The target was PasI (RatB), the antitoxin component of the RatAB toxin-antitoxin module from Sporomusaceae.

Target sequence: MKQITIEIQCRLPADKKTLSLQASPGATVAEVLAEAGLTGISEAIVVYNGQAVCPDDKLTADGVIIILPLLCGG

Starting nanobody, numbered sequentially along the chain: EVQLVESGGGTVQPGGSLRLSCEVSGTFIRIYLAGWDRQAPGKQRELVATIYITGETDYADSVKGRFAISRDKDKNTVYLEMNNLKPEDTAVYYCDVISENLLTGRFEQSWGQGTQVTVSS

Co-folded model of the target and the binder:
């Protein structure tokens, strides 16, 4: 009933894909990425609806996750 | 607000060269990735080239070895050098940028209006 639609855009040099899935509100970023088969991307920044998020952060609304390369050394 | 100004398109003969430019306007922004898509009439939009904040580049197989993407950090401008152009490269080329607002931490994806490239004998 309260499922949310999450589009995931992976924009990494080695892995570029877009997919969509349904999640429950309160699912974590890590859980959604694992369901999408995107585990092990520890050197990436994850953006949810325009805001950088951490793996433990929870998803609350329909939206877009974009995965970008992490800037090292800055 | 981030805005993109594309330029450099035009008509050339096969084998010719063009340099596309995408000037990214805005203050206190960081470009995380920039790239070029293209769309020919009746075809799906195709990702052509991407340059990432890491400096890595990626190209579609159809343009690898002929196109080069680069970036001028001082001017927030992204370039696509297109060499050895072929009729199948004819398309509208769109600049595509994902940027971070350094004051708010927000990320934004932006596209330009497109610039026409025509390769004809």

All structures and binding outcomes described here came from computational prediction, and none was measured.

## Mutant 1: Tyr32Phe

The modeled complex suggested that Tyr32Phe, in the binder's CDR1, left binding about where it was in the starting design, our initial baseline. The tyrosine ring lay against the target's Ile45 and Leu68, and phenylalanine did the same. The hydroxyl apparently added little on this nonpolar patch, and the baseline kept its tyrosine.

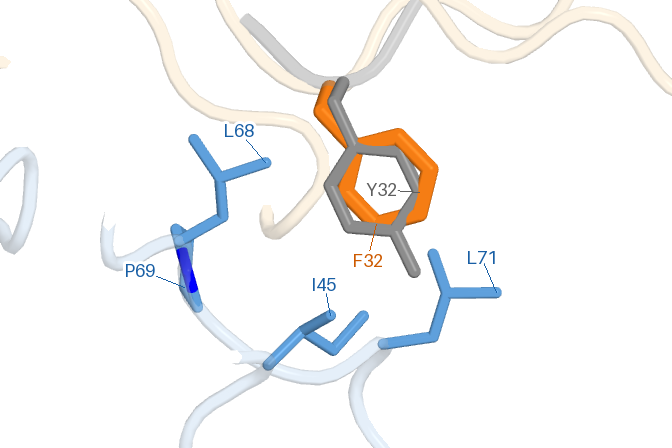
Tyr32Phe beside target Ile45, Leu68, Pro69 and Leu71, with the old side chain in gray, the new one in orange and the target's residues in blue. The close-ups each come from a single predicted structure, whose polar contacts are dashed; a bond that most other predictions lack is treated as absent in the text.

## Mutant 2: Leu33Asp

The Leu33Asp mutant, also in CDR1, was predicted to be neither stronger nor weaker than the baseline. Leucine had touched the target's Arg11 and Leu68, whereas aspartate formed a salt bridge to Arg11 and let go of Leu68.

Elsewhere, binder Thr50 gained a hydrogen bond to target Lys16, and binder Ile98 reached Arg11. The binder lost its salt bridge from Asp58 to Lys16 and the contact of its Arg106 with target Gly50. These gains and losses may simply have canceled, and the swap was not kept.

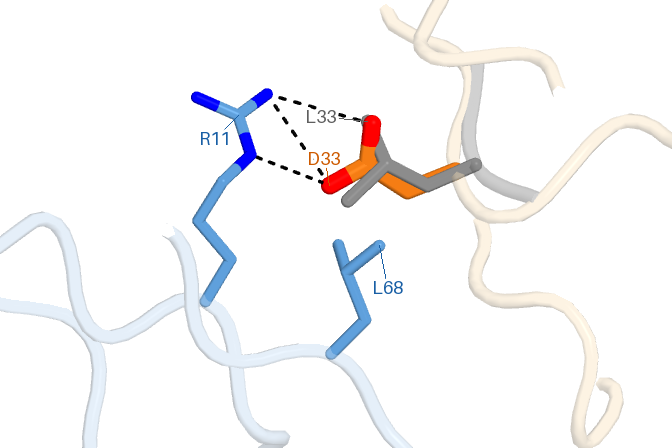
Leu33Asp with target Arg11 and Leu68.

## Mutant 3: Tyr32Gly

The computed affinity of Tyr32Gly came out about even with the baseline. Removing the side chain gave up the ring's contact with target Ile45 and left only a graze of Leu68 and Leu71. In CDR3, binder Ile98 and Phe107 both lost Leu68, while Phe107 picked up Leu71.

If a whole ring could go at no clear cost, position 32 was probably not an anchor, though the rearrangement may have made up some of the loss. The baseline was unchanged.

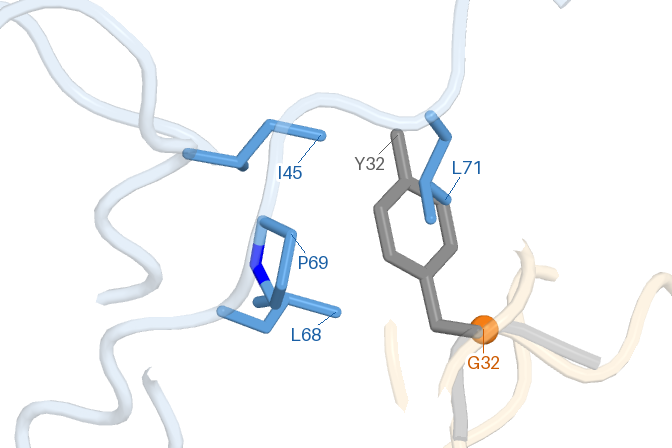
Tyr32Gly with target Ile45, Leu68, Pro69 and Leu71.

## Mutant 4: Leu33Tyr

Predicted binding under Leu33Tyr was improved. Where leucine had been shared between the target's Arg11 and Leu68, tyrosine rested on Arg11 alone. Binder Ile98 also closed against that arginine, although the salt bridge to it from binder Asp96 disappeared.

An aromatic ring offers arginine a broad face and the chance of a cation-pi interaction. That may be why tyrosine achieved what neither leucine nor aspartate had. Tyr33 became part of the baseline.

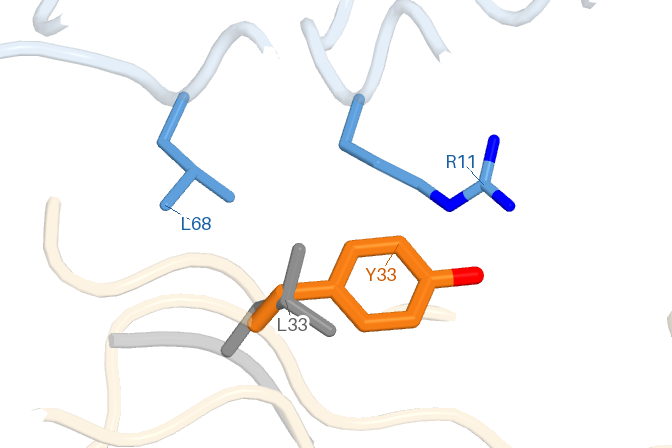
Leu33Tyr with target Arg11 and Leu68.

## Mutant 5: Glu56Pro

The model suggested that Glu56Pro, in CDR2, loosened binding relative to the new baseline. Glutamate had leaned on target Pro13, and proline found no lasting partner. Binder Phe107 also lost its packing against target Gly50.

There were gains too: binder Thr50 touched Lys16, Tyr52 hydrogen-bonded to the Arg11 backbone, and Asp96 recovered its salt bridge to Arg11. I suspect the lost Pro13 contact, or proline's constraint on the loop, outweighed them. Glu56 stayed.

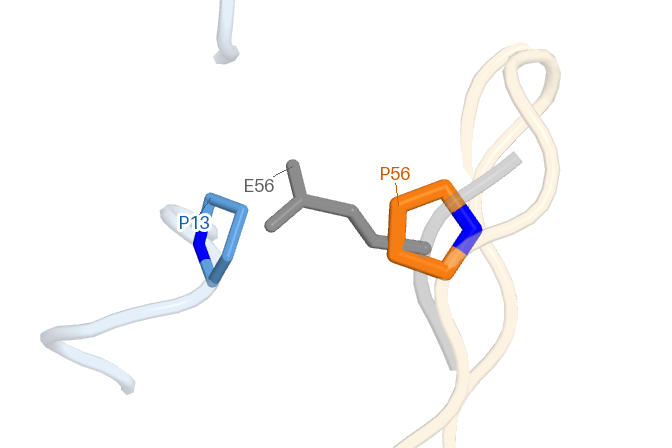
Glu56Pro with target Pro13.

## Mutant 6: Thr54Ser

Built on the same baseline, the CDR2 mutant Thr54Ser was predicted to bind about equally well. Threonine had only skimmed the target's Pro69, Leu70 and Leu71, while serine settled against Leu71.

Binder Tyr32 also engaged Leu71, both by packing and by a hydrogen bond to its backbone, and binder Thr50 reached Lys16. In exchange, binder Tyr52 lost its packing with Leu12, and Phe107 its packing with Gly50. This looked like a redistribution of contacts with no net benefit, and the swap was left behind.

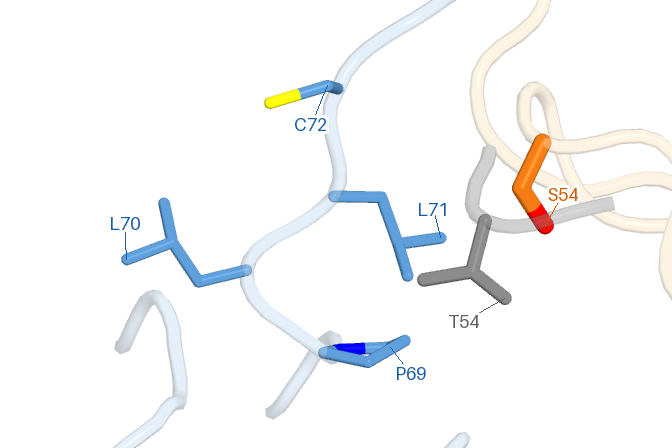
Thr54Ser with target Pro69, Leu70, Leu71 and Cys72.

## Mutant 7: Tyr33Arg

The predicted affinity of Tyr33Arg fell far behind the baseline. Tyrosine had lain against target Arg11, but the mutant could not be placed reliably on the target, so there were no new contacts to read. Repulsion between the two arginines is the natural inference, since neutral and acidic residues had both been accommodated here. Tyr33 was retained.

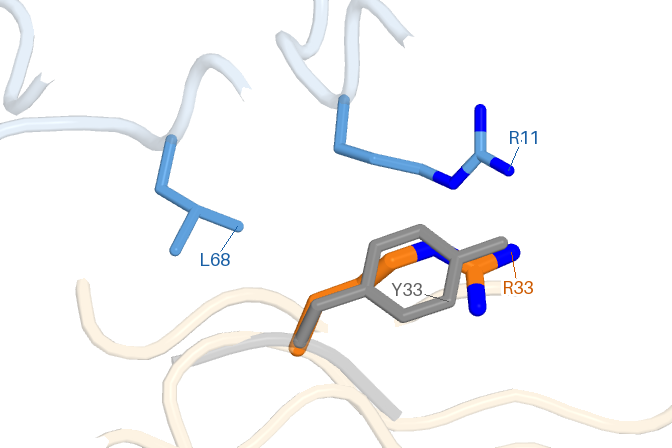
Tyr33Arg, laid onto the earlier design's pose, with target Arg11 and Leu68.

## Mutant 8: Thr54Asn

Modeled binding under Thr54Asn was essentially preserved. Like serine, asparagine turned threonine's glancing approach into a real contact with target Leu71. Binder Tyr32 again moved against Leu71, this time hydrogen-bonding to the backbone of both Pro69 and Leu71.

Meanwhile the binder lost the packing of Tyr52 with Leu12, Ile98 with Arg11 and Phe107 with Gly50. With either swap, a closer fit at Leu71 seemed to be paid for elsewhere, and Thr54 remained.

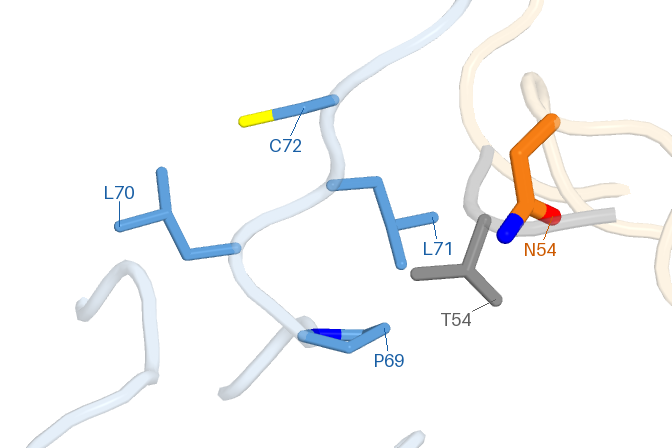
Thr54Asn with target Pro69, Leu70, Leu71 and Cys72.

## Mutant 9: Phe107Val

The modeled complex indicated that Phe107Val, in CDR3, weakened binding. Phenylalanine had spread across the target's Val47, Gly50 and Leu68 while its main chain hydrogen-bonded to that of Gly50. Valine kept the hydrogen bond, but its side chain reached only Val47.

The backbone link alone was thus apparently insufficient, and the ring's coverage of the nonpolar surface seemed to matter. The baseline kept Phe107.

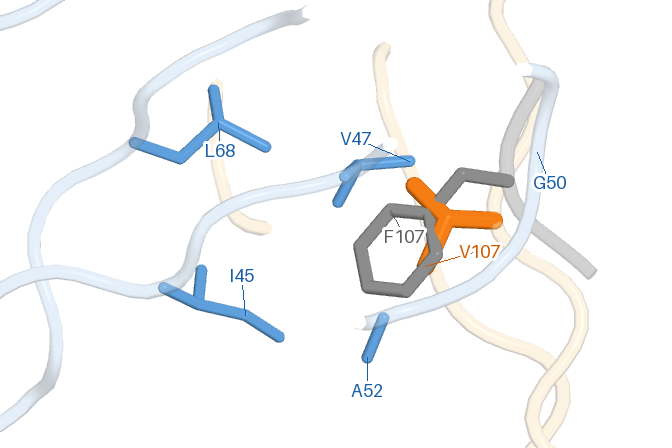
Phe107Val with target Ile45, Val47, Gly50, Ala52 and Leu68.

## Mutant 10: Phe107Leu

Phe107Leu was predicted to be a far weaker binder than the baseline. The ring's hold on target Val47, Gly50 and Leu68 gave way to a complex too uncertain to interpret.

Leucine is closer to phenylalanine in size than valine is, yet it fared worse, so bulk alone could not be the explanation. Both results fit a preference for a flat aromatic group, though nothing in the contacts explained their order. The swap was dropped.

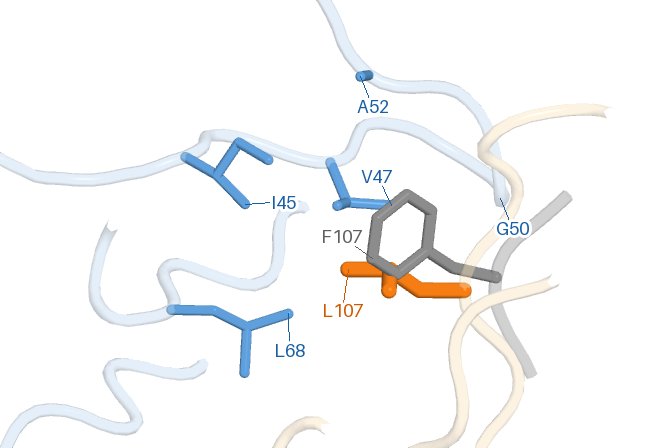
Phe107Leu, laid onto the earlier design's pose, with target Ile45, Val47, Gly50, Ala52 and Leu68.

## Mutant 11: Tyr52Arg

The computed affinity of Tyr52Arg, in CDR2, came out behind the baseline. Tyrosine had nestled among the target's Arg11, Leu12, Pro13 and Pro69, with a hydrogen bond to the Leu12 backbone. Arginine still touched Leu12, Pro13 and Pro69, but it lost the packing with Arg11 and hydrogen-bonded to that residue's backbone instead.

A rigid ring probably suited the prolines better than a flexible chain did, and positive charge near target Arg11 and Lys16 may have added a penalty. Tyr52 stayed.

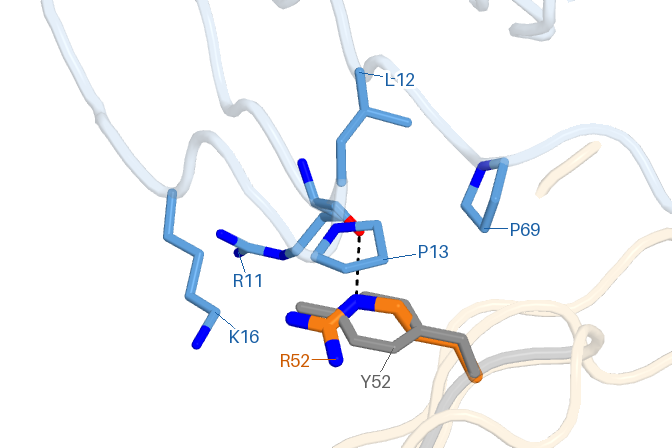
Tyr52Arg with target Arg11, Leu12, Pro13, Lys16 and Pro69.

## Mutant 12: Tyr32Phe

With Tyr33 now next door, predicted binding under Tyr32Phe was again preserved. Either ring lay against target Ile45 and Leu68, and the only addition was a contact between binder Asp58 and target Lys16. The hydroxyl looked dispensable in this background too, and the baseline did not change.

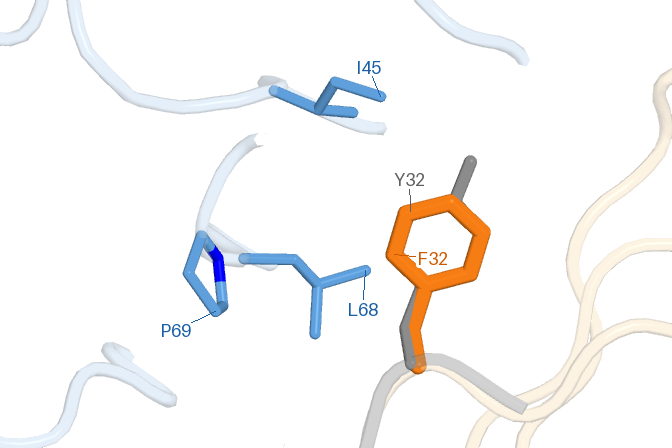
Tyr32Phe with target Ile45, Leu68 and Pro69.

## Mutant 13: Gln109Asp

The model suggested that Gln109Asp, in CDR3, tightened binding. Glutamine had hardly reached the target's Gln9 and Arg11. Aspartate made a salt bridge to Arg11, and the bridge from binder Asp96 returned as well.

The target's arginine now had acidic partners alongside the packing from binder Tyr33 and Ile98. Aspartate at position 33 had displaced a useful side chain, whereas here it replaced a nearly idle one, which may explain the different result. Asp109 joined Tyr33 in the baseline.

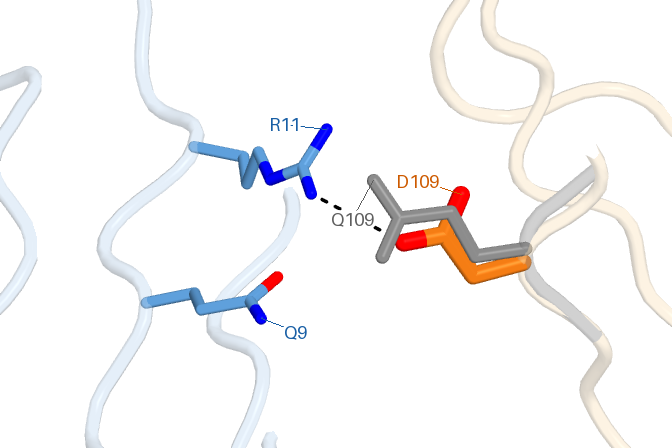
Gln109Asp with target Gln9 and Arg11.

## Mutant 14: Asp58Thr

Built from that updated baseline, the CDR2 mutant Asp58Thr was predicted to be the stronger binder. Aspartate had formed a salt bridge with target Lys16, and threonine gave this up to sit against Pro13, beside binder Tyr52 and Glu56.

An exposed salt bridge can be worth little, because both charges are already well solvated by water. Covering more of the proline was plausibly the better bargain. Thr58 was carried forward with Tyr33 and Asp109.

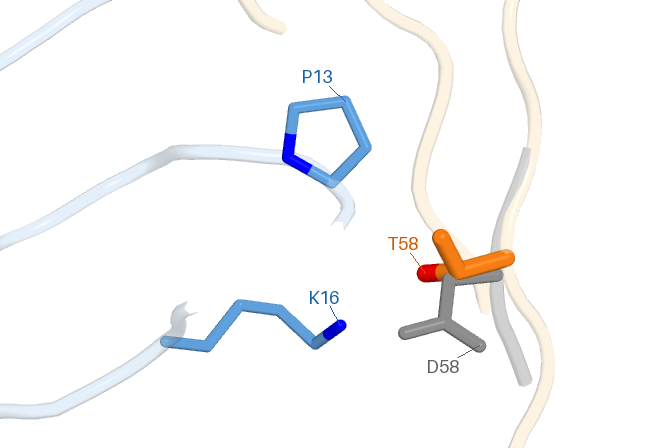
Asp58Thr with target Pro13 and Lys16.

## Mutant 15: Tyr33Arg

Set against this baseline, the predicted affinity of Tyr33Arg again came out far behind. Tyrosine's contact with target Arg11 was gone, and no trustworthy arrangement of the complex emerged. The added acid at binder position 109 did not rescue it, consistent with a local conflict between positive charges. Tyr33 was kept.

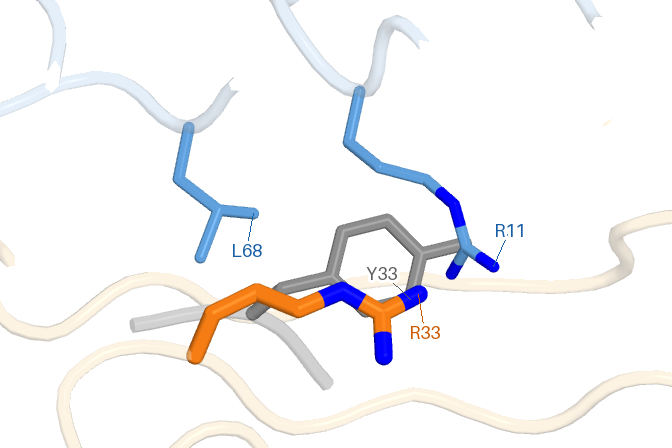
Tyr33Arg with target Arg11 and Leu68.

## Mutant 16: Phe107Leu

Modeled binding under Phe107Leu was severely impaired in this background too. Phenylalanine had by now covered target Ile45, Val47, Gly50 and Leu68. Leucine held only Val47 and, unlike the earlier valine, lost the main-chain hydrogen bond to Gly50, which may account for its heavier penalty.

Binder Tyr52 also let go of Leu12 and shifted its hydrogen bond to the Arg11 backbone. A contact from binder Tyr33 to Leu68 and a hydrogen bond from Thr58 to Lys16 did not compensate, and Phe107 stayed.

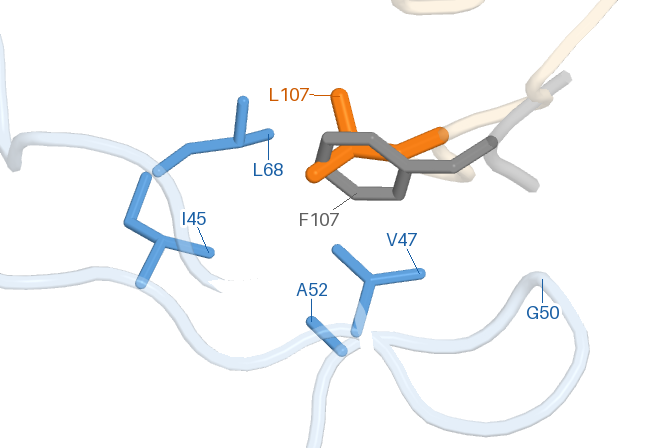
Phe107Leu with target Ile45, Val47, Gly50, Ala52 and Leu68.

## What the predictions favored

The best design combined Leu33Tyr, Asp58Thr and Gln109Asp. It was predicted to bind far better than the starting nanobody, with a confidently modeled interface.

Final sequence: EVQLVESGGGTVQPGGSLRLSCEVSGTFIRIYYAGWDRQAPGKQRELVATIYITGETTYADSVKGRFAISRDKDKNTVYLEMNNLKPEDTAVYYCDVISENLLTGRFEDSWGQGTQVTVSS

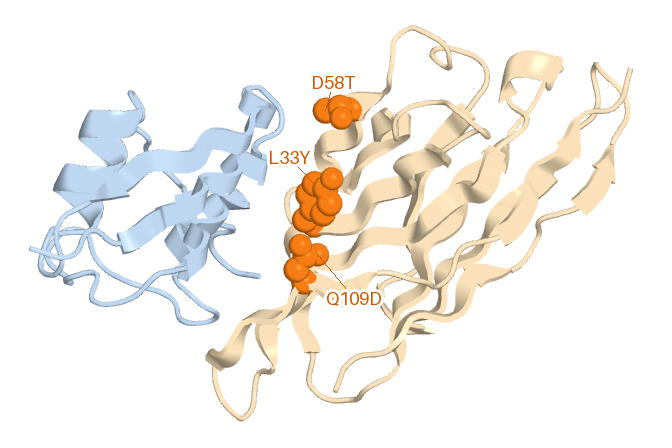
The whole final complex, with the target in pale blue, the binder in pale orange and the side chains changed from the start as orange spheres.

Around target Arg11, the predictions favored tyrosine at binder position 33 and aspartate at 109, supported by Asp96 and Ile98. Over the target's nonpolar Ile45, Val47 and Leu68, they favored phenylalanine at 107, with its main chain bonded to Gly50. Around target Pro13, they preferred tyrosine at 52, glutamate over proline at 56, and threonine at 58, even at the cost of the Lys16 salt bridge.

Binder positions 32 and 54 tolerated the swaps tried but offered no gain. Leu47, Ile53, Asp96, Ile98 and Arg106 all touched the target but were never varied, so their preferences remained open. The swaps to avoid, by these predictions, were arginine at 52, proline at 56 and, above all, arginine at 33 or an aliphatic side chain in place of the ring at 107.